# Side-chain requirements of a minibinder against a tropomodulin-2-like protein

## The starting interface

The starting design was an 80-residue minibinder that lay against a strand and an adjacent helix of the tropomodulin-2-like protein of Anneissia japonica. The target sequence used may represent a single domain of that protein.

Target sequence: MEPENNLDVDKALKQVQENDPELTSLNMNNIKNIPIPTLISLSEALHKNTHLKTLSMASTDLTDRIAKALGEAIEANTALTCLNLESNFITGTGIQAIMKALLNNETLSELRIANQ

Starting binder sequence: MKFVVYHSEVGIIEAKTLKELIEKLEKHPNLKTPDGKPFVEVLKKKPLTITIKKKDLEKFPELLEFFLDGKFPGVLKVED

Structure prediction before any mutation:
Amino acid sequence: MEPENNLDVDKALKQVQENDPELTSLNMNNIKNIPIPTLISLSEALHKNTHLKTLSMASTDLTDRIAKALGEAIEANTALTCLNLESNFITGTGIQAIMKALLNNETLSELRIANQ
Amino acid sequence: MKFVVYHSEVGIIEAKTLKELIEKLEKHPNLKTPDGKPFVEVLKKKPLTITIKKKDLEKFPELLEFFLDGKFPGVLKVED
């Protein structure tokens, strides 16, 4: 039985955009049907966010489009230490985009990309 | 579960823990990164750990090329 995730995604996005110092860990696991614009906005907000340490987006139906946006954010972000993208639909193209971005990131310590 | 690095001179070096992997690499002081530093240095700073399943590695074998000779400052963690 999969746990429900009752996160208010729009509220969480606003917190990331506003660089809320109280939001240090964001668990979006198992949330389906998040609109693509919302996912892109979240990725863009990460560029300048300095407080979020852990972002988990396992089983959120991510594809290469979002993986590329997250890669661009990771390249700029200096706060995030753990990123979980497990159990999505990211192909070699999206993985490559993330890996190339990580050449310029010095703060991430864990990336989970298993089960694609 | 194993931690994996990849070097052109010896191929894949792996161990069940990061500590064991470092110990194995310390026994190969002649293995170097492209800029001439000891290969073990890729693990001495807290490296980025990238976790993938064995089946994903079989599906995307080119992923190992990122880790070749310490070009990427990280370690691959392969789960069963």

All complexes described here were modelled, and every outcome was predicted from those models rather than measured.

The binder's third strand paired with the target through backbone hydrogen bonds, from binder Thr49 and Thr51 to target Ser109, Leu111, Ile113 and Ala114. Beside this pairing, binder Ile50, Leu63, Phe66, Phe67 and Phe72 gathered around Met99 of the target helix, while binder Phe60 covered the start of that helix. Each variant was made from, and compared with, the best design then available, termed the template.

## The paired strand and the adjoining hydrophobic patch

The first variant combined Pro47 to Tyr with Ile50 to Phe, and the modelled interaction became much weaker. Loop position 47 only grazed target Ser109 with either residue. On the third strand, Phe50 met the same target residues as isoleucine had (Met99, Leu111 and Ile113), but binder Leu48 lost contact with target Glu110. The ring may have been too bulky for the space between target helix and strand, although the effects of the two changes could not be separated.

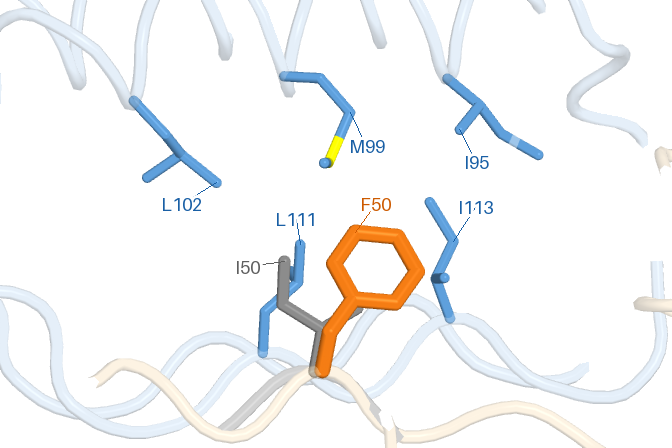
Ile50 to Phe, with the old side chain in gray, the new one in orange, and target residues including Met99, Leu111 and Ile113 in blue. The close-ups each come from a single predicted structure, whose polar contacts are dashed; the description keeps to bonds found in a majority of the models.

Ile52 to Lys, further along the strand, was computed to be highly unfavorable. Isoleucine had made only marginal contact with target Ile113 and Ala114, and the lysine variant could not be placed reliably. A charge here may have disturbed the binder's own hydrophobic packing, but the contacts did not establish a cause.

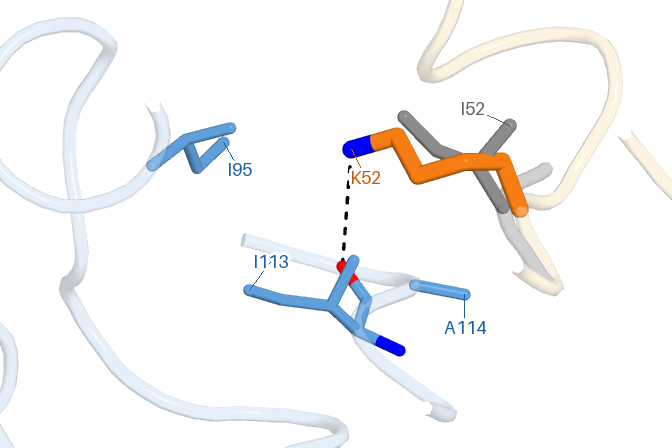
Ile52 to Lys, near target Ile95, Ile113 and Ala114.

With Thr49 to Ile and Phe72 to Leu together, the modelled interaction grew stronger, and this variant became the template. Ile49 preserved the backbone bonds to target Ser109 and Leu111. Leu72, in a loop, stayed against target Leu102 and Leu103 but no longer reached Met99. Binder Phe67 also left Met99, while binder Lys71 gained contact with target Leu103. The smaller leucine perhaps let the loop settle against the end of the helix, though this variant alone could not apportion the gain.

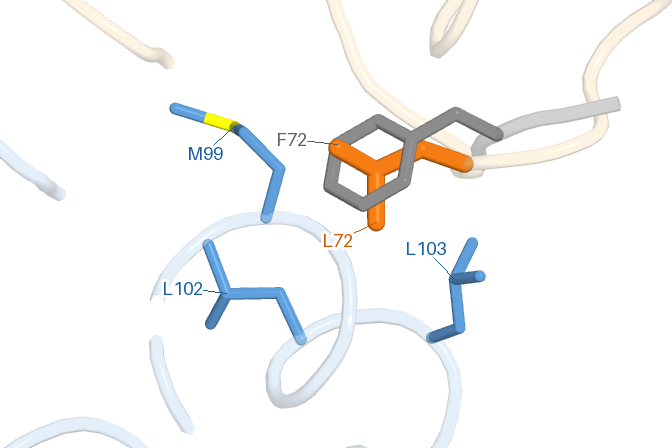
Phe72 to Leu, beside target Met99, Leu102 and Leu103.

Changing Lys53 to Arg left the modelled interaction essentially unaltered, so lysine was retained. In the template, this third-strand residue had only brushed target Ala114 and Asn115. Arginine rested more fully on Asn115, but that closer contact from another long, positive side chain brought no evident benefit.

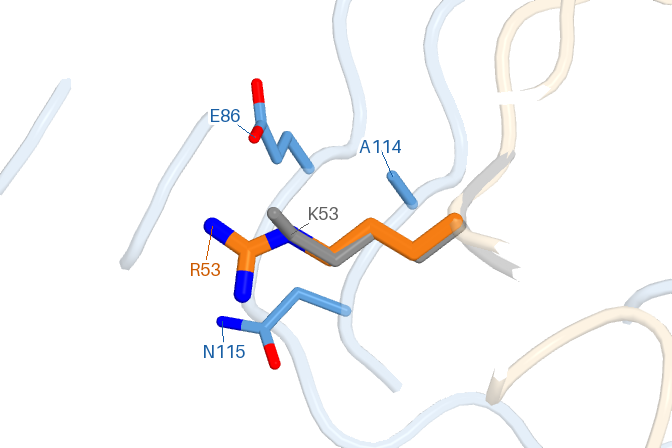
Lys53 to Arg, with target Glu86, Ala114 and Asn115.

The combination of Phe60 to Tyr and Leu72 to Phe weakened the modelled interaction. In its loop, Tyr60 covered target Thr91, Gly92 and Ile95 as phenylalanine had, with no new hydrogen bond to the target from its hydroxyl. Binder Phe72 and Phe67 regained target Met99, whereas binder Lys71 lost target Leu103 and binder Phe66 lost target Lys100. The reversal at position 72 might have accounted for the loss, leaving the effect of the tyrosine uncertain.

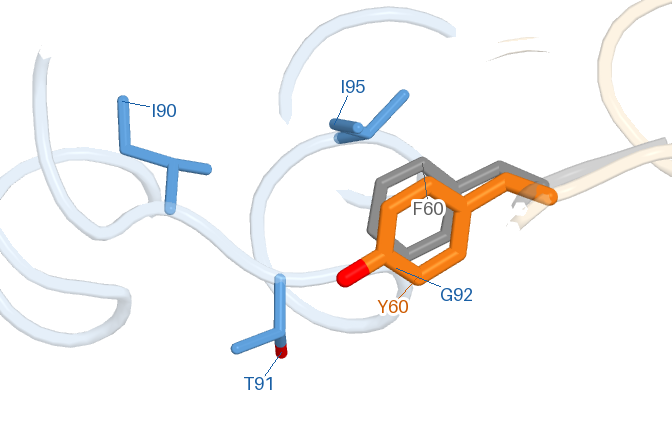
Phe60 to Tyr, among target Ile90, Thr91, Gly92 and Ile95.

## The entry to the third strand

Pro47 to Gly was computed to be favorable and was carried forward. Neither residue did more than skim target Ser109, but the neighboring binder Lys46 now formed hydrogen bonds to the backbone of target Leu102 and Asn105. Elsewhere, binder Leu72 gained target Met99, binder Leu48 lost target Leu108 and Glu110, and binder Lys71 lost target Leu103. Glycine permits backbone angles closed to proline, and this freedom plausibly allowed Lys46 to turn toward the target.

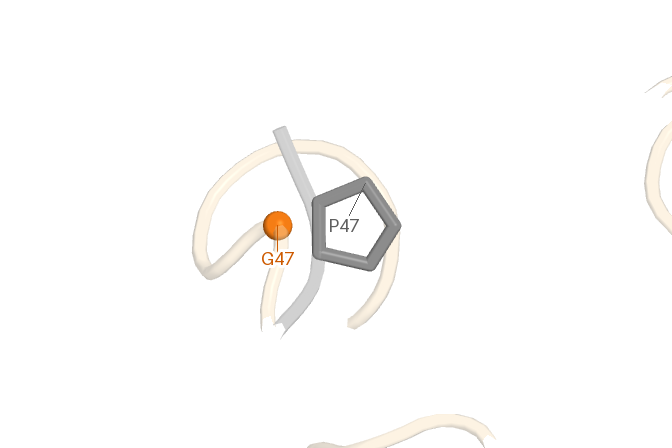
Pro47 to Gly, with no target residue near enough to be drawn.

Lys46 to Arg, at the end of the binder's second helix, strengthened the modelled interaction and entered the template. Where lysine had bonded to the backbone of target Leu102 and Asn105, arginine bonded to that of Asn105 and Leu108, made a further hydrogen bond to Asn105 and lay against Glu106. Its broad guanidinium group can donate hydrogen bonds in several directions, which probably suited the exposed carbonyls of this target loop. Binder Lys71 also recovered target Leu103, as binder Leu72 withdrew from Met99.

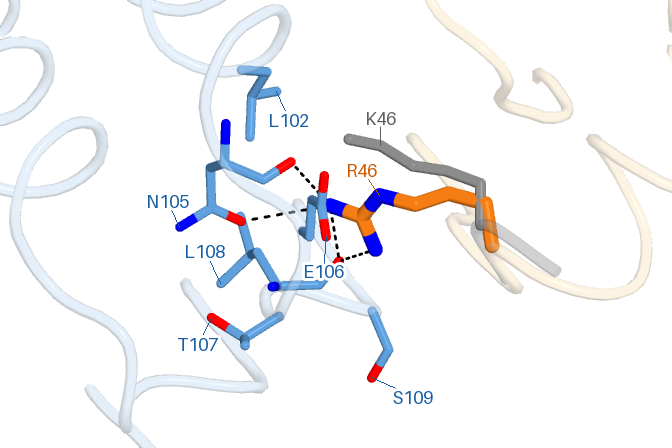
Lys46 to Arg, alongside target Leu102, Asn105, Glu106 and Leu108.

The change of Leu48 to Tyr made the modelled interaction far weaker. Leucine, on the third strand, had rested on target Ser109. Tyrosine instead contacted target Leu102 and hydrogen-bonded to the backbone of Leu102 and Asn105. These new bonds lay in the region already engaged by binder Arg46, so the ring may have crowded that site or strained the strand pairing.

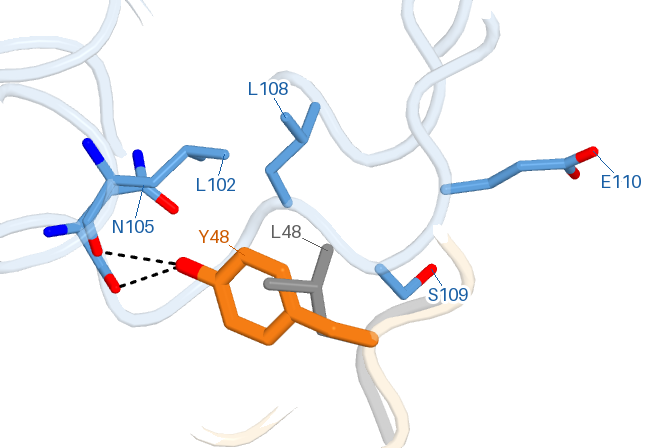
Leu48 to Tyr, with target Leu102, Asn105, Leu108 and Ser109.

## The helical face and the strand edge

Phe66 to Tyr, in the fourth helix, was computed to be about neutral and was not adopted. Tyrosine kept the contacts with target Met99 and Lys100 but lost that with Gln96. Either aromatic ring appeared able to cover this part of the target helix.

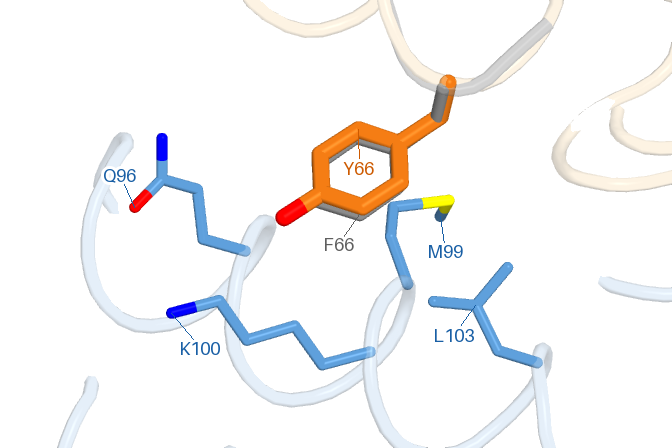
Phe66 to Tyr, facing target Gln96, Met99, Lys100 and Leu103.

Made on its own, Leu72 to Phe gave a weaker modelled interaction. The ring added target Met99 to the existing contacts with Leu102 and Leu103, and binder Lys71 again lost Leu103. This isolated a preference for leucine that probably contributed to both earlier paired variants involving this position. The fit of the whole loop seemed to matter more than reaching Met99.

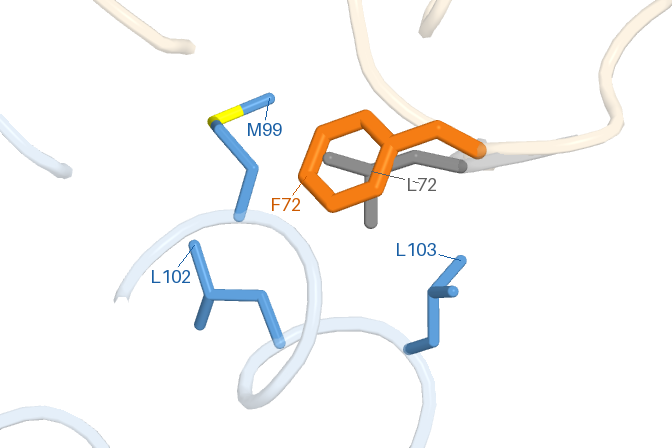
Leu72 to Phe, next to target Met99, Leu102 and Leu103.

Leu48 to Val was computed to be unfavorable. Both side chains lay against target Ser109, so the contacts did not explain the difference. Taken with the tyrosine variant, the result suggested that leucine's size and shape suited this site better than either a short branched side chain or a large ring.

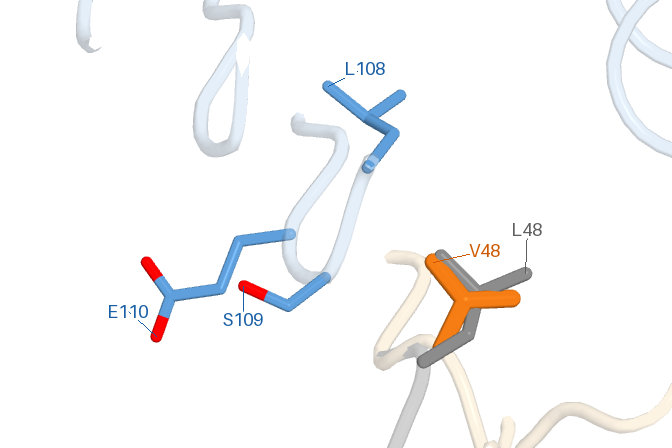
Leu48 to Val, by target Leu108, Ser109 and Glu110.

When the fourth helix received the change Leu63 to His, the modelled interaction weakened. Leucine had touched target Met99, whereas histidine lay toward Gly92, Ile95 and Gln96, and binder Phe66 picked up target Leu103. The added contacts apparently did not compensate for removing a nonpolar partner from the methionine.

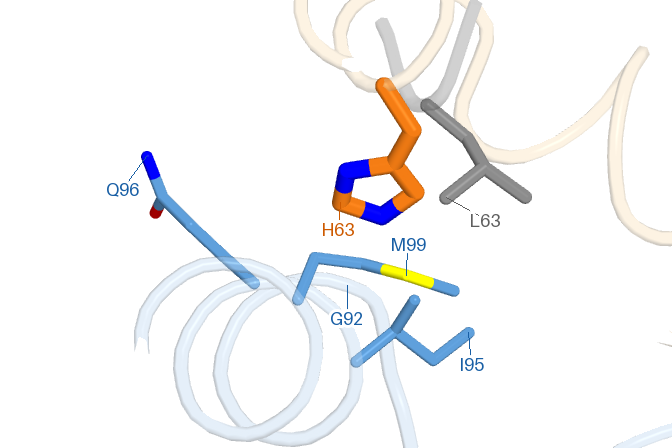
Leu63 to His, opposite target Gly92, Ile95, Gln96 and Met99.

Ile49 to Tyr made no appreciable difference to the modelled interaction, and isoleucine stayed. The backbone bonds to target Ser109 and Leu111 persisted, and binder Leu72 gained target Met99. Position 49 engaged the target through its main chain, which probably explained its tolerance of a much larger residue.

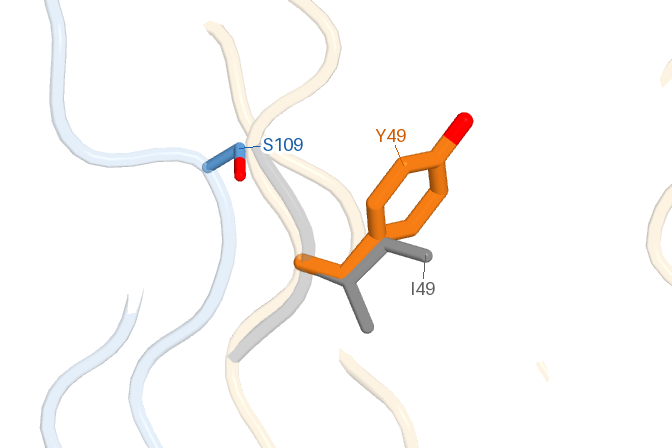
Ile49 to Tyr, shown with target Ser109.

The variant carrying Leu63 to Lys had a weaker modelled interaction than the template. Lysine contacted target Gln96 in place of Met99, and binder Phe66 again reached target Leu103. Both polar replacements had thus abandoned the methionine, supporting the inference that position 63 called for a hydrophobic side chain.

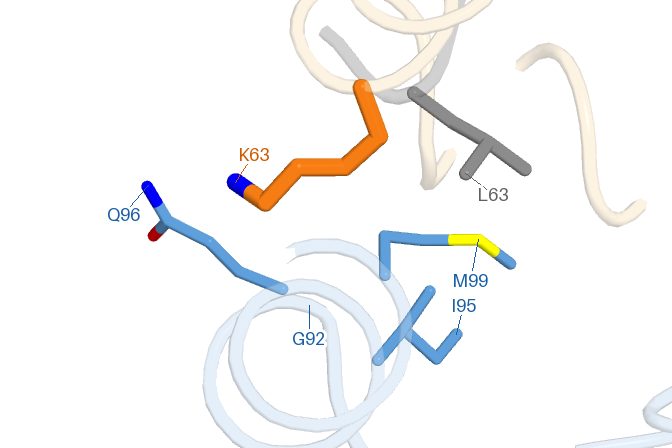
Leu63 to Lys, with target Gly92, Ile95, Gln96 and Met99.

## The loop between target helix and strand

Gly47 to Pro was computed to be unfavorable. Contact with target Ser109 remained marginal, and no other contact change accounted for the result. It nevertheless agreed with the earlier exchange in the opposite direction, and suggested that backbone freedom still mattered with arginine at binder position 46.

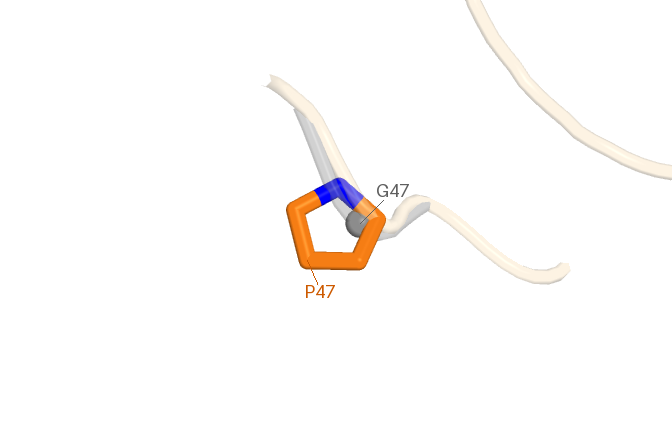
Gly47 to Pro, with no target residue close enough to appear.

Arg46 to Ser, combined with Gly47 to Arg, produced a weaker modelled interaction. The short serine made no consistent contact with the target, forfeiting the bonds to Asn105 and Leu108 and the contact with Glu106. Arg47, like glycine, only grazed target Ser109, so an arginine one position along did not take over that role. Loss of the glycine may also have contributed.

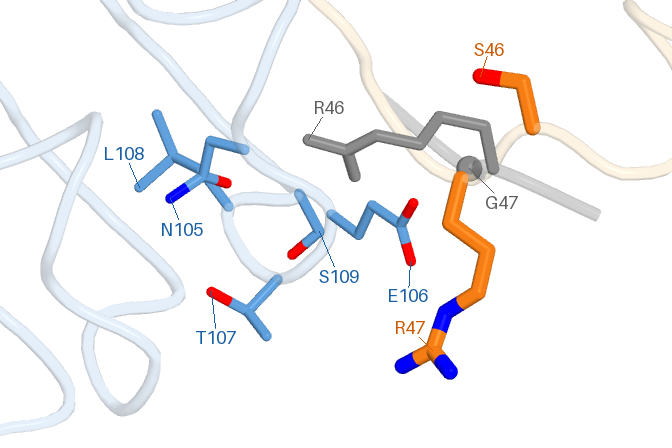
Arg46 to Ser and Gly47 to Arg, beside target residues Asn105 through Ser109.

Arg46 to Pro was unfavorable in the computed complex. Proline lost the hydrogen bonds to target Asn105 and Leu108 and scarcely reached Glu106, although binder Leu48 regained target Leu108. Because Gly47 was retained, this result pointed more directly to the value of arginine's hydrogen bonds, though proline may also have distorted the end of the binder helix.

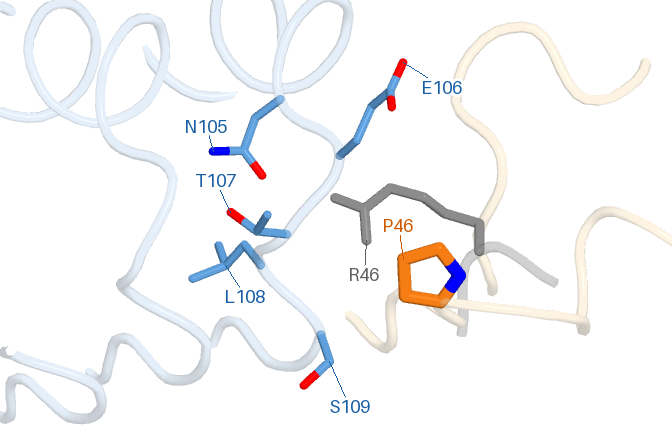
Arg46 to Pro, near target Asn105, Glu106 and Leu108.

## The interface as a whole

The best design overall carried Lys46 to Arg, Pro47 to Gly, Thr49 to Ile and Phe72 to Leu. Its modelled interaction was much stronger than that of the starting design, and its interface was predicted with confidence.

Final binder sequence: MKFVVYHSEVGIIEAKTLKELIEKLEKHPNLKTPDGKPFVEVLKKRGLIITIKKKDLEKFPELLEFFLDGKLPGVLKVED

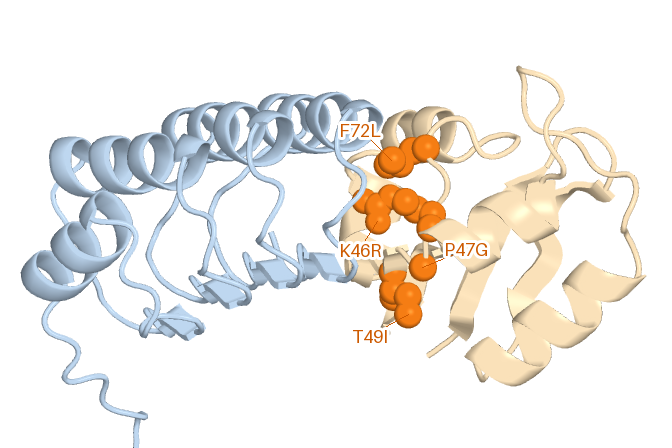
The final complex, with the target in pale blue, the binder in pale orange and the side chains that differ from the start as orange spheres.

The predictions favored a binder that paired with the target strand through the backbone of positions 49 and 51 and covered the adjacent helix with nonpolar side chains. Binder Ile50, Leu63 and an aromatic residue at 66 surrounded target Met99, with Phe60 toward one end of the helix and leucine preferred at 72 near the other. At the target loop, the favored arrangement was binder Arg46 as a long hydrogen-bond donor, followed by a flexible Gly47 and a medium-sized Leu48. Binder Asp56 and Lys59 bonded to the target's terminal backbone, and binder Glu79 formed a salt bridge with target Arg112, but these positions were never varied.

The replacements tried singly at binder positions 49, 53 and 66 were tolerated without benefit. The predictions disfavored lysine at 52 and tyrosine at 48 especially, and possibly phenylalanine at 50, which was tested only alongside another change. They also argued against polar residues at 63, valine at 48, proline at 46 or 47, and phenylalanine at 72, even where such a residue touched more of the target.